Designing a minibinder against succinate dehydrogenase assembly factor 2

The target is succinate dehydrogenase assembly factor 2 from Pseudovibrio, or possibly one domain of it.

Target sequence: MDQNENIQLENRRKRMIYRCEHRGMKEMDLLLGSYARAHIPQMDGGQLDAFEAFMSLQDQDLYAWFIGSKPIPAEHNTPLFQQVLAFYRDQLNEKL

The starting design is a minibinder of 85 residues: HYEIKKGEPAYLVFYDPNAKTQYADVSESPLTQSEVNHAIDNGSDYLVAFVDENGNVTVKGKPKGKATVTVRTKSGKEKTVEYEQ

Computed backbone of the complex, before any changes:
Amino acid sequence: MDQNENIQLENRRKRMIYRCEHRGMKEMDLLLGSYARAHIPQMDGGQLDAFEAFMSLQDQDLYAWFIGSKPIPAEHNTPLFQQVLAFYRDQLNEKL
Amino acid sequence: HYEIKKGEPAYLVFYDPNAKTQYADVSESPLTQSEVNHAIDNGSDYLVAFVDENGNVTVKGKPKGKATVTVRTKSGKEKTVEYEQ
């Protein structure tokens, strides 16, 4: 059971990374794909649940919130969103 | 080309030939048509499980070989099918 649970957890991580990399919007493919590769391998099941809910949001909404063209709704301004936003901003700092 | 039929949502399955079975979970978000095409055409490590309204499972993919695929329903019941290509 523990071996099978570990295999399934790792395969879930791989599926989630794949879906982050192939969302169909280049900006989000790159941002979420990079974040997913860096962070999903370290997530436990509860963190994966939260990230799966996050990655299921509409790309147009996520991108608008990340670039600041729309304010982040309070219900989506979670610690996870802030971590992804900080990651995005770190990628941008090389241009200033 | 694998067109998603209405009432037959598709789910991503990681192909692992060393595993006893490969798992899909219908509680996950179904794949879009673009994701199905991409996974089957470009994803040598992936299979796609199609689940109809009666719980019948069809598995498609690019990997050559055999695999057992287990689909976990929302009730927690499991259904197992064979993939071979």

The site centres on a target helix carrying Q8, N11, R12, K14, R15, Y18 and R19, rich in long, positively charged side chains. Loop residues H22, R23 and G24 follow it, and helical E52 and S56 lie nearby.

All structures here are computed, and every verdict on binding comes from a predicted interface score rather than a measurement. Each variant carries one or more replacements in the binder and is compared with the parent sequence, meaning the best design up to that point.

1. Problem: What does E28P, in a binder loop, do to predicted binding? Solution: Predicted binding is weaker. Binder E28 forms a salt bridge with target R15, though it also lies near the like charge of target E52. The proline variant cannot be placed reliably on the target. Losing the bridge and restricting the backbone probably outweigh any relief from repulsion.

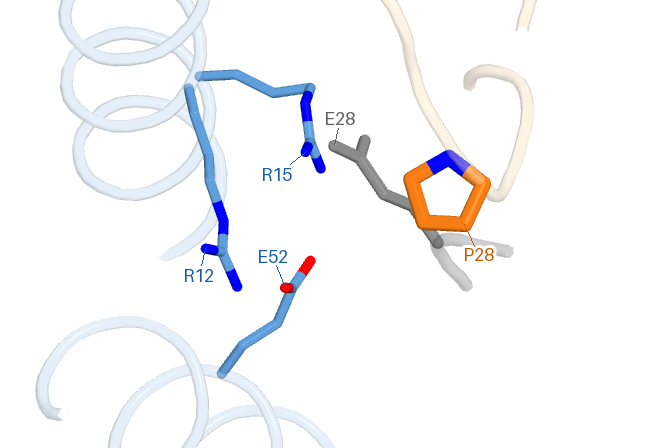
E28P is shown with the old side chain in gray, the new one in orange, and target residues R12, R15 and E52 in blue. In every panel, a dashed line is a polar contact in that particular model; the text goes by what most predictions agree on, which may be fewer bonds.

2. Problem: How does Y23F, on the binder's second strand, compare with the parent sequence? Solution: It scores below the parent. Binder Y23 hydrogen-bonds to target N4, rests against Q8 and has a backbone hydrogen bond with R15. Phenylalanine lacks only the hydroxyl, so that group may help at this stage, but the variant's placement is too uncertain to tell.

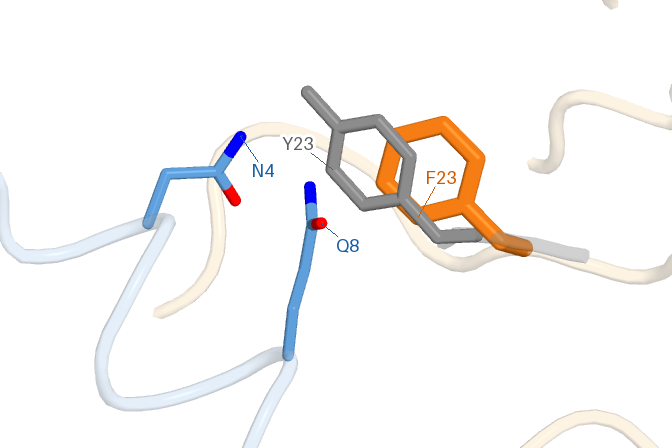
Y23F is shown beside target N4 and Q8.

3. Problem: What follows from the two loop replacements D16M+S29H? Solution: Predicted binding is much weaker. Binder D16 has no lasting contact with the target, while S29 makes a backbone hydrogen bond with target R19. The variant finds no dependable binding position, and either replacement could be responsible.

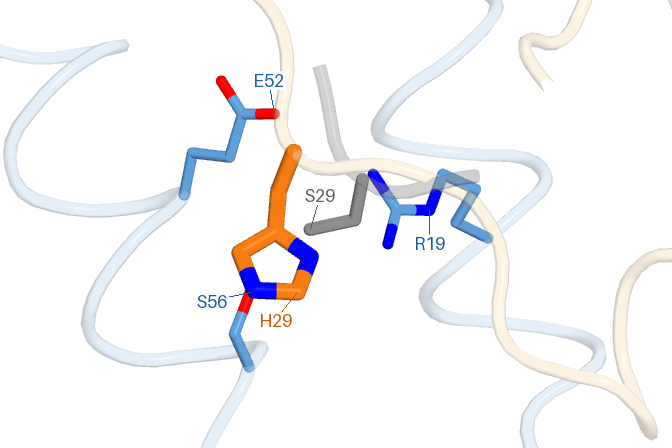
S29H is shown with target R19, E52 and S56.

4. Problem: How does L12F+Y23I, altering the first two strands, fare? Solution: It is far inferior by the score. Binder L12 lies against target R15 and Y18, where a larger, rigid ring might crowd the fit. Isoleucine at 23 also gives up the tyrosine's ring and hydroxyl. The prediction settles on no clear arrangement, and the two effects cannot be separated.

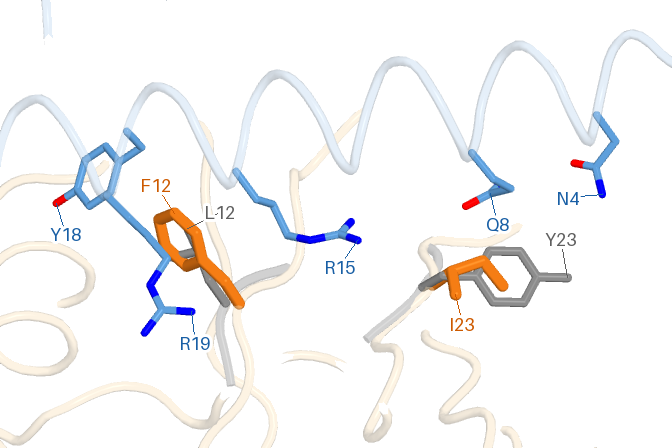
L12F+Y23I is shown among target N4, Q8, R15, Y18 and R19.

5. Problem: What is the effect of H38F in the binder's first helix? Solution: The variant scores below the parent sequence. Binder H38 hydrogen-bonds to target Y18 and touches H22. Phenylalanine offers a ring without hydrogen-bonding atoms, which may explain why the modelled complex becomes uncertain.

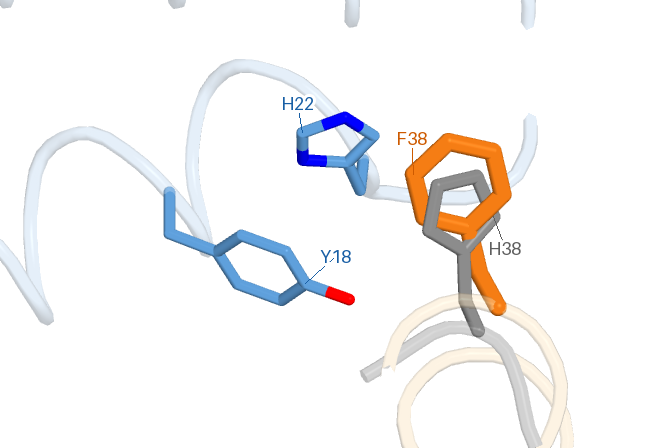
H38F is shown next to target Y18 and H22.

6. Problem: Where does E28D stand against the parent sequence? Solution: It is inferior by the score. Aspartate keeps the negative charge but is one carbon shorter, and the variant has no trustworthy placement. Together with E28P, this suggests that binder position 28 needs both charge and reach to pair with target R15.

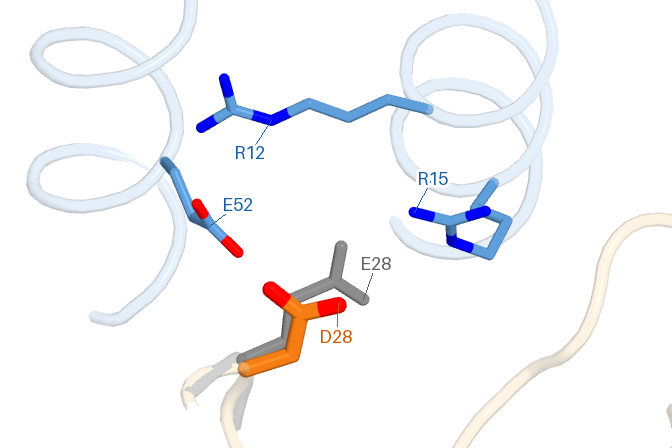
E28D, laid onto the earlier design's pose, is shown with target R12, R15 and E52.

7. Problem: What happens with L31D+H38S, in a loop and the helix after it? Solution: The pair scores far below the parent sequence. Binder L31 leans on target R19, and H38 engages Y18 and H22. Both new side chains are small and polar, so lost packing surface is a plausible cause. With the binding position unresolved, neither can be singled out.

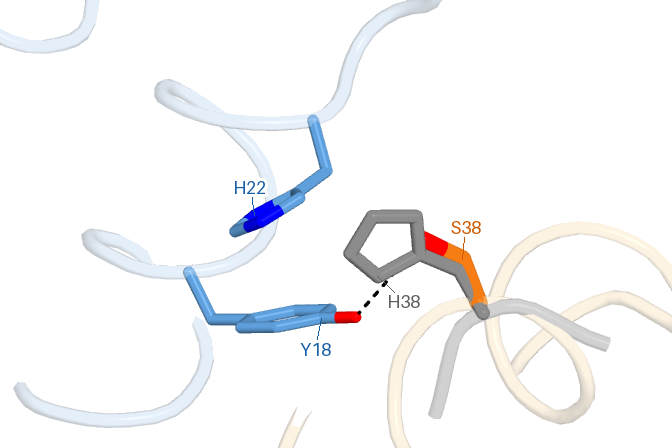
H38S is shown near target Y18 and H22.

8. Problem: How does F14I+S29I, in the first strand and a loop, affect the prediction? Solution: Predicted binding is stronger, and this variant becomes the parent sequence. Binder F14 touches target N11 and K14, whereas I14 sits against K14 and R15, whose carbon stems can suit an aliphatic partner. Binder I29 keeps the backbone hydrogen bond with R19, and Y23 gains contact with target N11. The gain belongs to the pair, since neither replacement is tested alone.

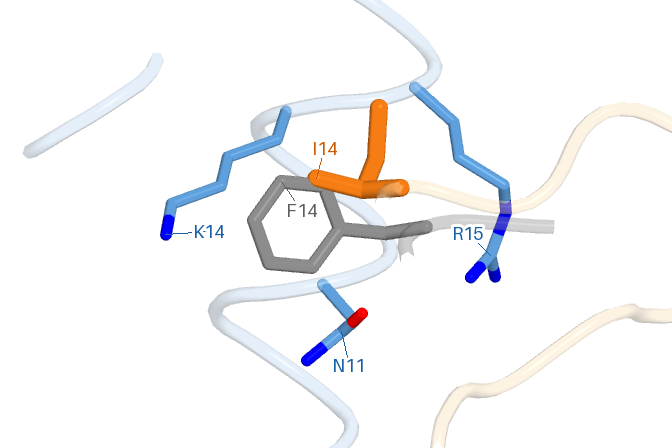
F14I is shown with target N11, K14 and R15.

9. Problem: What does S34R, in the first helix, do? Solution: It is superior by the score and is carried forward. Binder S34 makes no consistent contact, but arginine reaches the target loop, hydrogen-bonding to the backbone of H22 and R23 and lying against R23 and G24. Backbone carbonyls are good partners for arginine, which probably explains its fit beside such a positive surface.

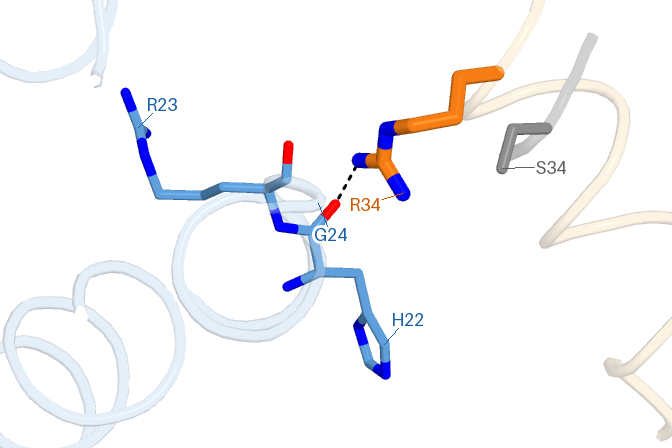
S34R is shown with target H22, R23 and G24.

10. Problem: How does the loop replacement I29L compare? Solution: Predicted binding is much weaker. The backbone hydrogen bond with target R19 remains, and binder R72 even gains contact with target Q8, so the contacts do not explain the drop. Isoleucine branches closer to the backbone than leucine, which might matter for the loop's shape.

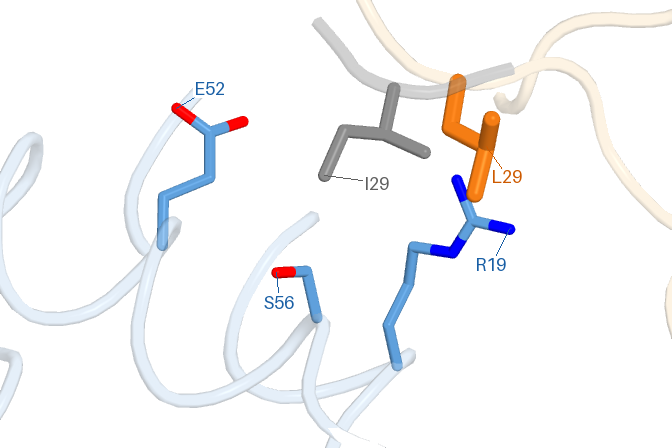
I29L is shown near target R19, E52 and S56.

11. Problem: What is the result of L12K on the first strand? Solution: The variant is far inferior by the score. Binder L12 supplies a nonpolar surface for target R15 and Y18. Lysine would bring a positive charge close to R15 and R19, and repulsion is a likely reason that no reliable complex emerges.

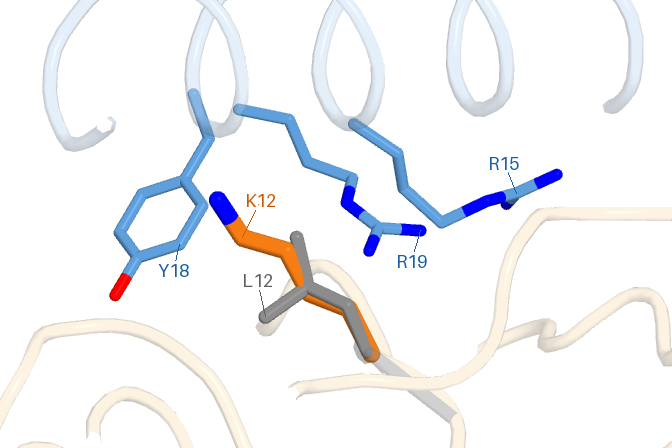
L12K, laid onto the earlier design's pose, is shown with target R15, Y18 and R19.

12. Problem: How does I14T, on the same strand, fare? Solution: It scores about level with the parent sequence, which stays in place. Like isoleucine, binder T14 touches target K14 and R15, and it adds packing and a hydrogen bond with N11. Meanwhile, binder Y23 loses its hydrogen bond to target N4. These changes may offset each other, and either branched side chain appears acceptable.

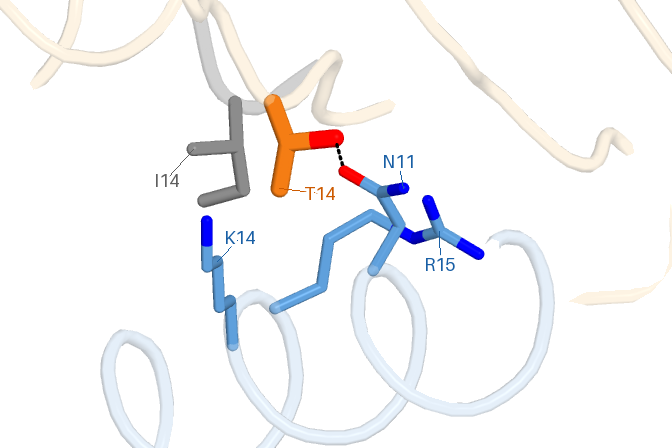
I14T is shown with target N11, K14 and R15.

13. Problem: What comes of L31E+Y46F, in a loop and the third strand? Solution: It scores far below the parent sequence. Binder L31 rests on target R19, and Y46 on target Y18. Although glutamate could in principle pair with R19, the variant's placement is doubtful. The loss could stem from removing leucine's nonpolar surface, tyrosine's hydroxyl or both.

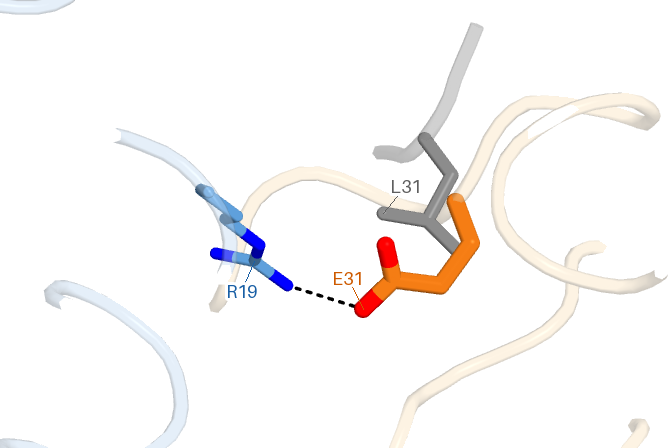
L31E is shown beside target R19.

14. Problem: What does R34A do to the prediction? Solution: Predicted binding is weaker. Binder R34 spans the gap to target H22, R23 and G24, whereas alanine, like the original serine, holds no stable contact. This supports the inference that position 34 benefits from a long hydrogen-bond donor.

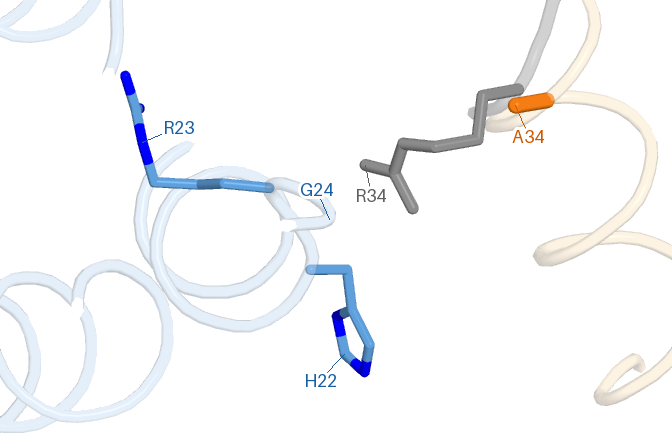
R34A is shown facing target H22, R23 and G24.

15. Problem: How does A39V, in the first helix, compare? Solution: It scores above the parent sequence and takes its place. Binder A39 only grazes target Y18, while valine's two extra methyl groups sit against the ring, probably filling spare room. Elsewhere, binder L12 gains contact with target R19, I14 touches N11, and Q22 hydrogen-bonds to N11. Binder Y23 loses its contacts with target N4, I7 and Q8, so the gain may reflect a wider adjustment.

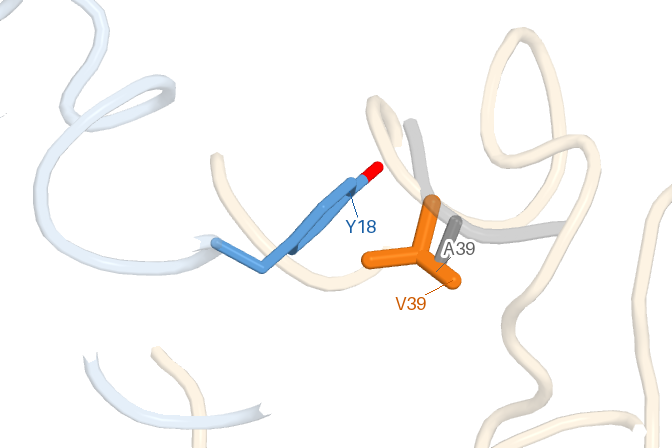
A39V is shown with target Y18.

16. Problem: What is the effect of R34L+Y46F? Solution: Predicted binding is much weaker. In this parent, binder R34 touches target G24 and hydrogen-bonds to its backbone, which leucine's side chain cannot do, and Y46 lies against target Y18. The variant has no convincing binding position. Both variants containing Y46F fare poorly, but its own effect is never isolated.

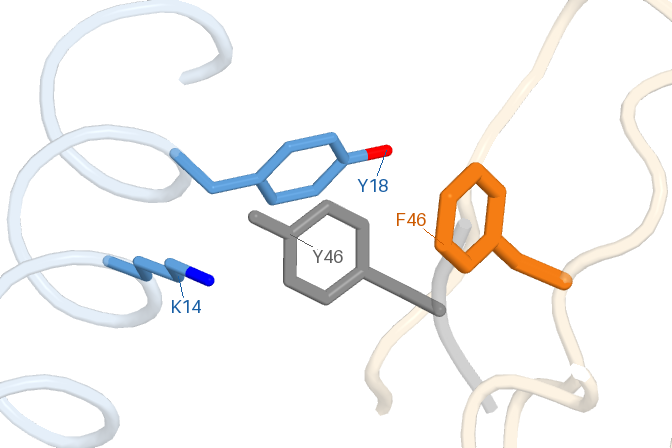
Y46F, laid onto the earlier design's pose, is shown with target K14 and Y18.

The best design overall is variant 15, carrying F14I+S29I+S34R+A39V. It scores far above the starting design, and its interface is predicted with confidence.

Final sequence: HYEIKKGEPAYLVIYDPNAKTQYADVSEIPLTQREVNHVIDNGSDYLVAFVDENGNVTVKGKPKGKATVTVRTKSGKEKTVEYEQ

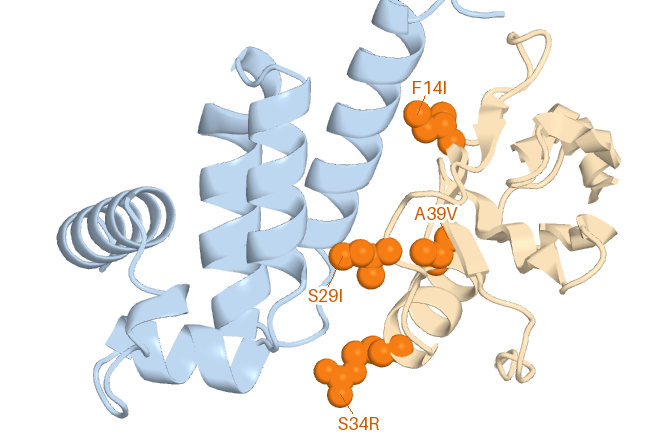
The whole final complex is shown with the target in pale blue, the binder in pale orange, and side chains that differ from the start as orange spheres.

The predictions favor a binder that covers target R15, Y18 and R19 with nonpolar surface and places acids beside the arginines. Binder L12 touches all three, V39 and Y46 meet Y18, and L31 rests on R19. E28 forms a salt bridge with R15, and E35 forms one with R19, though E35 is never varied.

Around this core, the predictions favor isoleucine or threonine at binder position 14, arginine at 34 to reach the target loop's backbone, and histidine at 38 beside target H22. Isoleucine suits position 29, where the final design contacts target E52 and S56 and keeps the backbone hydrogen bond with R19.

They disfavor lysine at 12, proline or aspartate at 28, leucine at 29, a short side chain at 34, and phenylalanine at 38 or, in the starting design, at 23. Acids at 31 and phenylalanine at 12 or 46 also warrant caution, although that evidence comes only from paired replacements.